# Fitting a minibinder to phosphohistidine phosphatase

An arginine near the start of a helix offers a binder both a positive charge and a long side chain to lean on. It belongs to the target, phosphohistidine phosphatase from Alphaproteobacteria, and the same helix continues through a nonpolar stretch to an acidic end.

Target sequence: MPRLVLFRHAKSAWDDPDLPDIDRPLSRRGRLAAALMGGFLAEEGLRPDLVLLSPALRTRDTWRRAAAAAGFEPPARTRAIPDLYMAEPDTALAILREEGAEAGTVLVQGHEPGTSALLRRLVGGRPEARLARAFEKFPTAAVAALDLPRPWAETGWGEAEFVLFATPKDLV

Starting binder, 63 residues: NDDDDLSEVEFYIDMMASMTEEQKEAFEKNAPKVFKFLKNFTEAYKKAKANGISFEEFLDLFL

Backbone model:
Amino acid sequence: MPRLVLFRHAKSAWDDPDLPDIDRPLSRRGRLAAALMGGFLAEEGLRPDLVLLSPALRTRDTWRRAAAAAGFEPPARTRAIPDLYMAEPDTALAILREEGAEAGTVLVQGHEPGTSALLRRLVGGRPEARLARAFEKFPTAAVAALDLPRPWAETGWGEAEFVLFATPKDLV
Amino acid sequence: NDDDDLSEVEFYIDMMASMTEEQKEAFEKNAPKVFKFLKNFTEAYKKAKANGISFEEFLDLFL
Repeated sequence: MPRLVLFRHAKSAWDDPDLPDIDRPLSRRGRLAAALMGGFLAEEGLRPDLVLLSPALRTRDTWRRAAAAAGFEPPARTRAIPDLYMAEPDTALAILREEGAEAGTVLVQGHEPGTSALLRRLVGGRPEARLARAFEKFPTAAVAALDLPRPWAETGWGEAEFVLFATPKDLV
Repeated sequence: NDDDDLSEVEFYIDMMASMTEEQKEAFEKNAPKVFKFLKNFTEAYKKAKANGISFEEFLDLFL
């Protein structure tokens, strides 16, 4: 059964107002959080077969640091997808349907508000109480995992089982 | 904000330094990869500090 991991980029630095948004780097706290969440992915068995990245520096760097800390060998196959930059849910689902292919686990490294919107629409109903906080706020570096009942190409709205939500704060 | 950023990173270093061996064993059992990263991070800082490297310089080199 396909598994989707939604991973919001870690905290950005806001030091340089002249930088285009796509070029904003991670803060030092964000770099640490990315690494911690990488360790968490490994511990929970959330190793992706395919990683789909927004091309923003903050999303690419979050995954790079998480993957290094996780120690995934061999490295996950990774693609930067231009349309994932600040993607709306319909765009993100279309990309998953097109790119998921035979992957068992796909990780999407993305942004708010699109990540939480995608989560809510894929689930389609109220989550269990222990997971409900993810529908209220999806913090930087947070991870959600969903199980999908159909192949990637056939994935639709309201069908996902929401199984895990974690933030950097949860790990300590 | 650099001050908030540094203090939150410093929290992790202080937390690791303050844990008893029993607390470390529990942390390692429950979250071995997260614990390993934090342990390696804090040990690297201790060595950097002993060699006269500032906290900010260490963070820029390691993170």

That arginine is the target's R28. All structures and binding effects here are computed, and none is measured. Each variant is made from, and compared with, the best design so far, called the incumbent.

## K33G

K33, in binder helix 3, rests against target G39, A42 and E43, and hydrogen-bonds to the backbone of target A70. At a best estimate, does K33G strengthen, weaken or preserve binding?

It weakens it, by this prediction. Glycine keeps the position's backbone hydrogen bond to target E43 but loses the other contacts. Lost packing and a more flexible helix may both contribute.

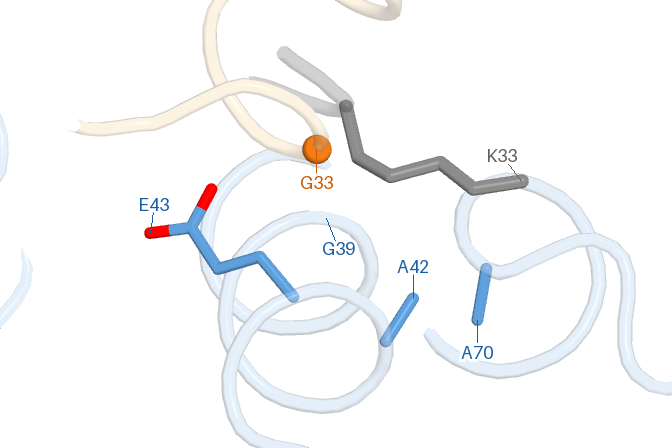
K33G beside target G39, A42, E43 and A70, with the old side chain gray, the new residue orange and the target's residues blue. These views use one predicted model apiece and draw its polar contacts as dashes; the text follows the consensus of the predictions, so the two can differ.

## P32K

The binder's neighboring P32 sits against target E43. Does P32K impair binding?

Yes, predicted binding is severely impaired, and no reliable bound arrangement emerges. Although lysine could pair with glutamate, proline's rigidity may matter more at the start of helix 3.

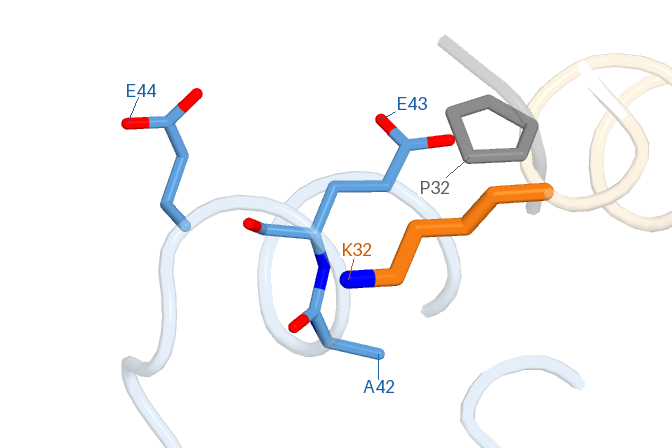
P32K laid onto the earlier design's pose, near target A42, E43 and E44.

## E8Q

E8, in binder helix 1, lies along target R29 and forms a salt bridge with it. How does E8Q change affinity?

It probably lowers it sharply, according to the prediction, which cannot place the binder with confidence. Glutamine has a similar shape but no charge, so lost attraction to the arginine is a likely cause.

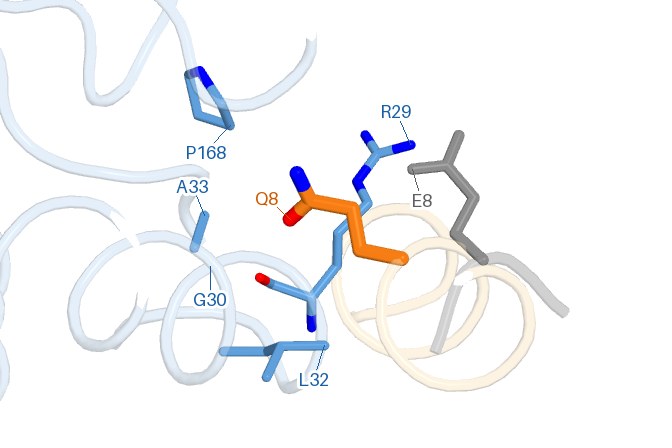
E8Q laid onto the earlier design's pose, near target R29, L32 and P168.

## F37V

F37, in binder helix 3, touches target L32 and A35. Would the F37V variant bind more weakly than the incumbent, or more strongly?

More strongly, the prediction says, and F37V is carried forward. Valine meets target A35 and L36. Binder V34 and L63 gain contact with target L171 and R28, respectively, while binder V9 leaves target L32 and binder D60 loses its salt bridge to target R31. The smaller side chain may let the helices settle into a better fit.

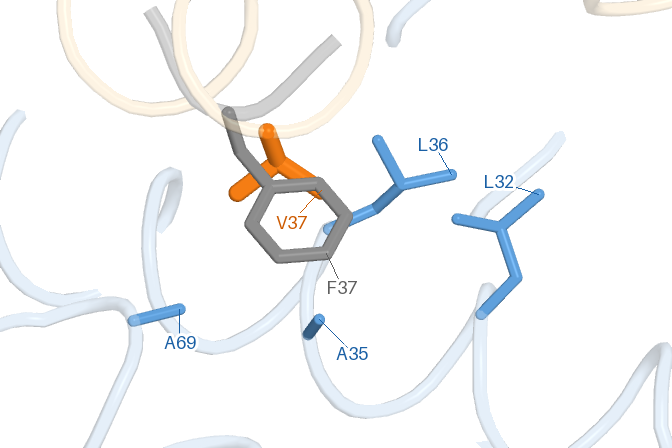
F37V beside target L32, A35, L36 and A69.

## Y12L

Y12, in binder helix 1, spans target L32, L36 and V172. What is the verdict on Y12L: tighter, looser or the same?

About the same, as computed, so tyrosine stays. Of those partners, leucine reaches only V172. Binder D5 meanwhile trades its hydrogen bonds with the backbone of target R28 and R29 for salt bridges with target K11 and R29. The gains may offset the losses.

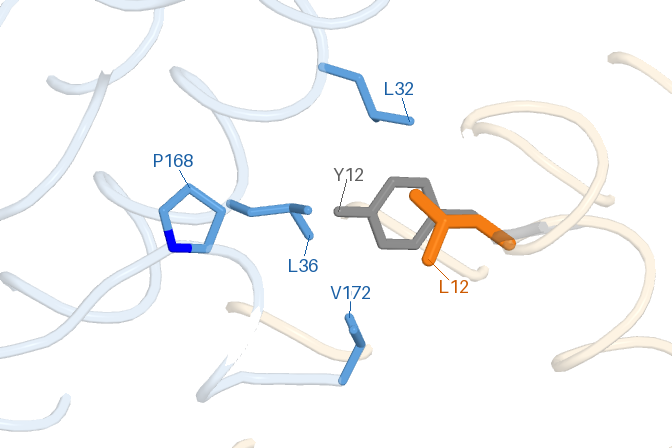
Y12L beside target L32, L36, P168 and V172.

## L59D

L59, in binder helix 4, leans on target R28. Is L59D expected to strengthen, weaken or preserve binding?

It is expected to weaken it. Aspartate forms salt bridges with target R31 and R65 but leaves R28, and binder L63 loses its contacts with these arginines. The new charge pairs apparently do not repay that disruption.

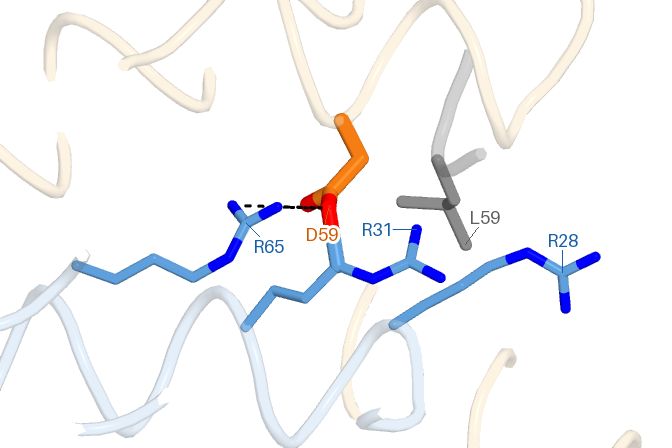
L59D with the old binder laid onto the new pose, near target R28, R31 and R65.

## V37Y

Binder V37 now nestles against target A35 and L36. Does V37Y impair binding?

Yes, greatly in the prediction, which finds no dependable docking. Together with valine's advantage over phenylalanine, this suggests that an aromatic ring crowds the spot. Burying tyrosine's hydroxyl may add to the cost.

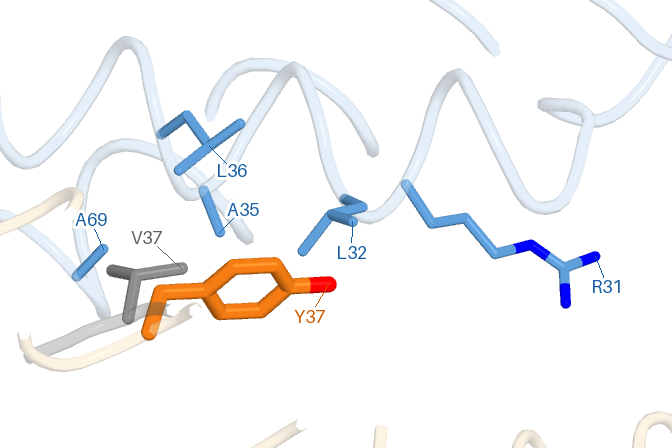
V37Y laid onto the earlier design's pose, near target L32, A35, L36 and A69.

## L59E

The incumbent still has L59 against target R28. How does L59E change affinity?

It lowers the modelled affinity, even though glutamate stays against R28 and forms a salt bridge with it, and binder K33 gains packing with target A70. The contacts do not explain the loss. As with aspartate, partly stripping water from a charge may be costly.

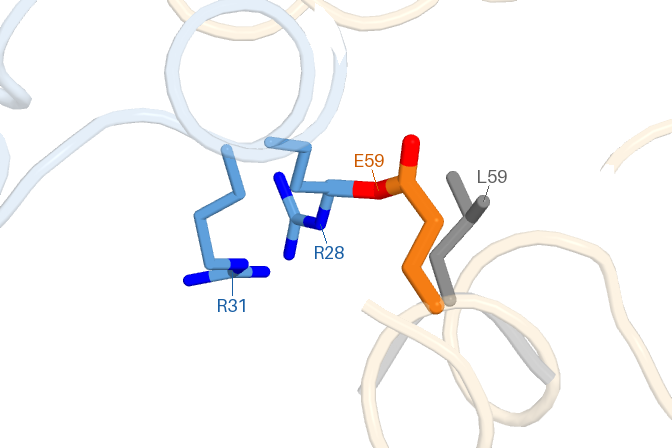
L59E beside target R28 and R31.

## K46N

K46, in binder helix 3, has no lasting contact with the target. Would the K46N variant bind more weakly than the incumbent, or more strongly?

Probably neither: the predictions are roughly equal, and lysine stays. Asparagine also forms no lasting contact, as one would expect away from the interface.

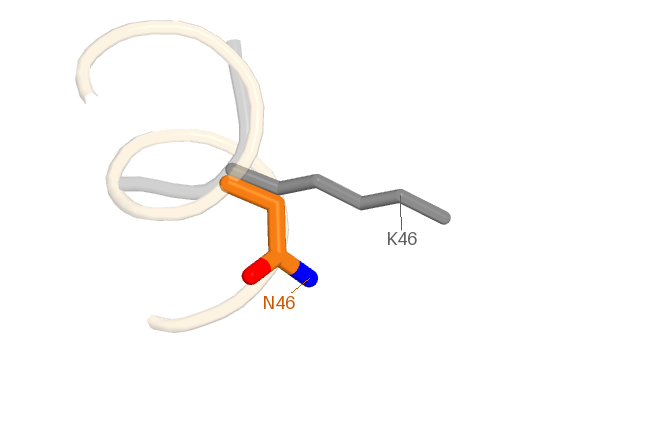
K46N, with no target residue close enough to be drawn.

## V9K

V9, in binder helix 1, is tucked against target R28 and R29. Is binding with V9K tighter, looser or the same?

Much looser, as predicted, and the binder's placement becomes uncertain. Lysine brings extra length and a positive charge next to the arginines, so crowding and repulsion are both plausible.

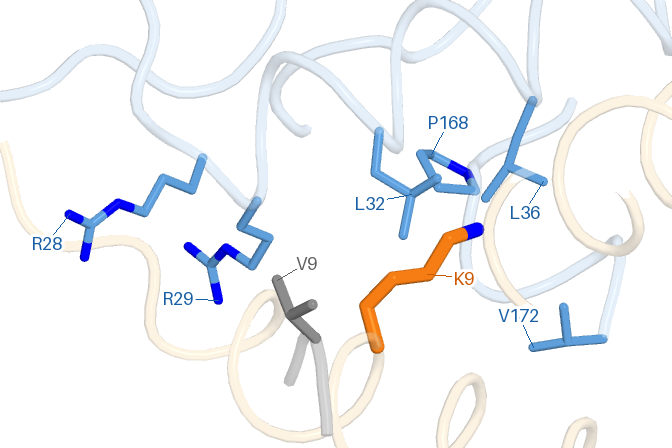
V9K laid onto the earlier design's pose, near target R28, R29 and L32.

## L59T

Binder L59 offers target R28 only nonpolar contact. At a best estimate, does L59T strengthen, weaken or preserve binding?

It strengthens it, by this prediction, and L59T joins F37V in the incumbent. Threonine keeps the packing and adds a hydrogen bond to R28. Binder D5 gains a salt bridge to the same arginine, and binder V34 now presses on target E43. A compact, neutral, polar side chain seems to suit this spot better than leucine or either acid.

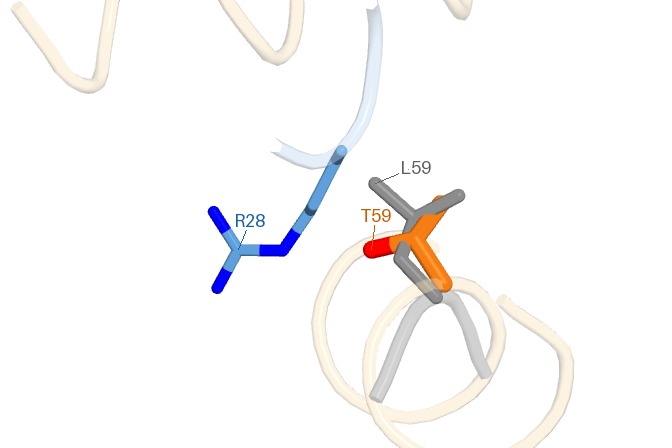
L59T beside target R28.

## M15W

M15, in binder helix 1, touches V172 at the target's C terminus. Does M15W impair binding?

No, predicted binding is about unchanged, and methionine stays. Tryptophan touches the same valine, and the backbone of binder L63 gains a hydrogen bond to target R31. The large ring finds no new partner, which may be why it brings no clear benefit.

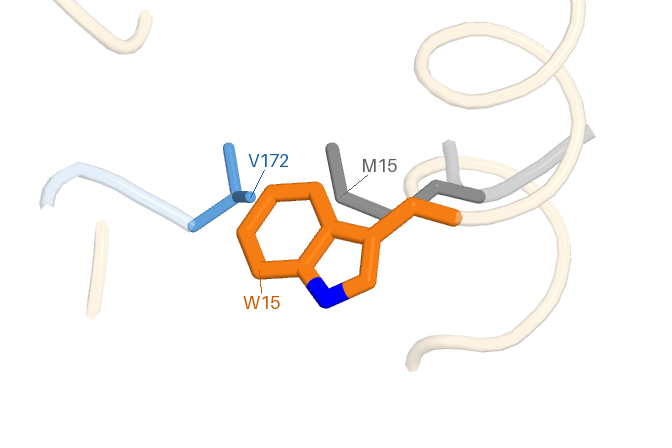
M15W beside target V172.

## V34G

V34, in binder helix 3, fits among target G39, F40, E43 and L171, with its backbone hydrogen-bonded to E43. How does V34G change affinity?

Predicted affinity falls steeply, and no convincing complex emerges. Glycine probably leaves a gap in this close packing and may also loosen the helix.

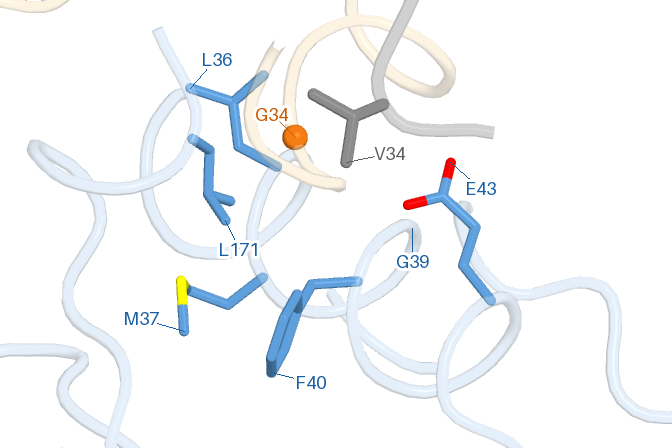
V34G laid onto the earlier design's pose, near target G39, F40, E43 and L171.

## A31R

A31, in the binder loop before helix 3, only grazes target E43. Would the A31R variant bind more weakly than the incumbent, or more strongly?

More strongly, as modelled, and A31R is kept. The new arginine lies against target F40 and E43 and forms salt bridges with target E43 and E44. Its reach and charge likely engage an acidic patch that alanine cannot use.

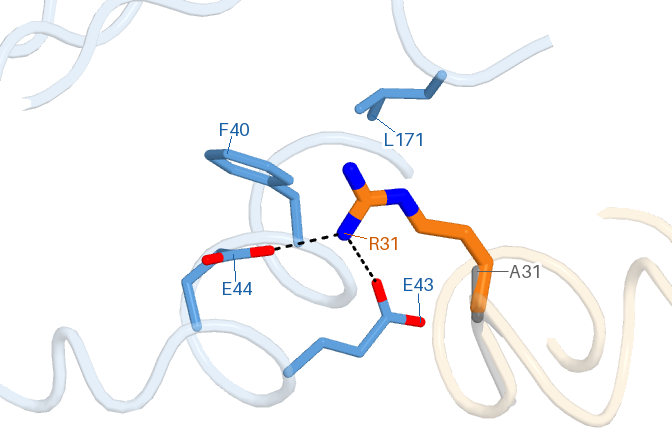
A31R beside target F40, E43, E44 and L171.

## T59R

Binder T59 rests on target R28 and hydrogen-bonds to it. What is the verdict on T59R: tighter, looser or the same?

Far looser, by computation. The new arginine still touches R28, but the hydrogen bond is gone and like charges sit close together. Binder D5 also loses its hold on R28. Repulsion probably unsettles this whole group of contacts.

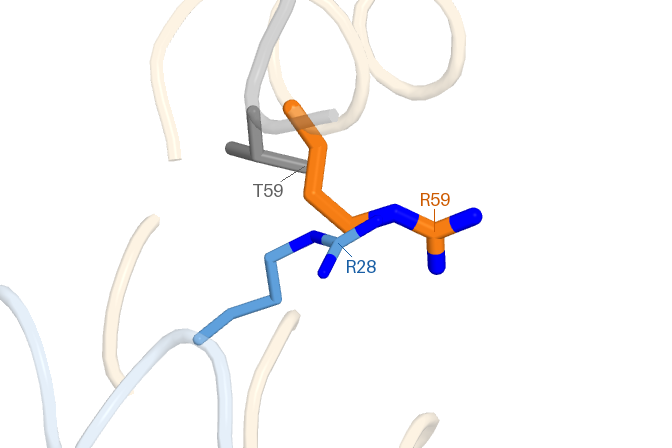
T59R beside target R28.

## T59W

The incumbent retains T59 and its hydrogen bond to target R28. Is T59W expected to strengthen, weaken or preserve binding?

It is expected to weaken it greatly, and the binder has no trustworthy position on the target. Tryptophan lacks threonine's hydroxyl and may be too bulky here.

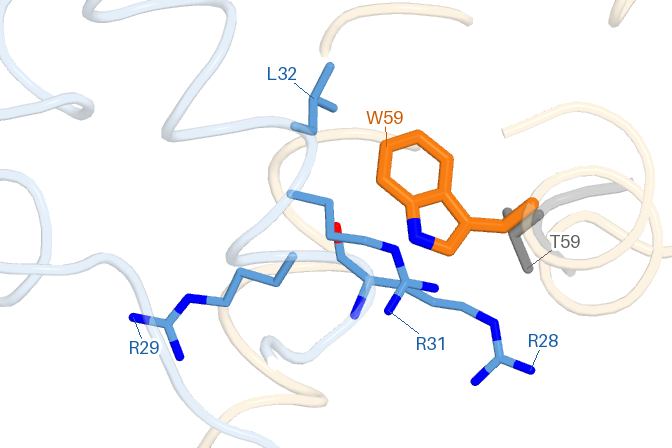
T59W laid onto the earlier design's pose, near target R28, R29, R31 and L32.

## The resulting design

The best design carries F37V, L59T and A31R. It is predicted to bind far better than the start, with a confidently modelled interface.

Final binder: NDDDDLSEVEFYIDMMASMTEEQKEAFEKNRPKVFKVLKNFTEAYKKAKANGISFEEFTDLFL

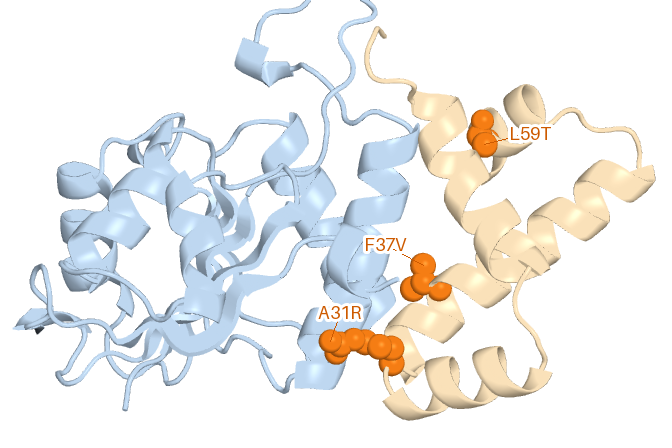
The whole final complex, with the target pale blue, the binder pale orange and the side chains changed by A31R, F37V and L59T as orange spheres.

## What does this target want from a binder?

Around target R28 and R29, the predictions favor an acid at binder position 8, a compact nonpolar residue at 9 and a small, neutral hydrogen-bonding residue at 59. Binder E8 is preferred to glutamine, although its salt bridge is absent from the final model. Binder D5 and D60 also pair with target R28, but no mutation tests them.

Along the target's nonpolar stretch, the predictions favor valines at binder positions 34 and 37. Near target E43 and E44, they favor the binder's run of R31, P32 and K33. Binder positions 12, 15 and 46 tolerate the mutations tried.

In the binder, the predictions argue against glycine at 33 or 34, lysine at 9 or 32, aromatic rings at 37, and either charge or great bulk at 59. An added salt bridge is not enough by itself: it accompanies a predicted gain at position 31 and predicted losses at 59.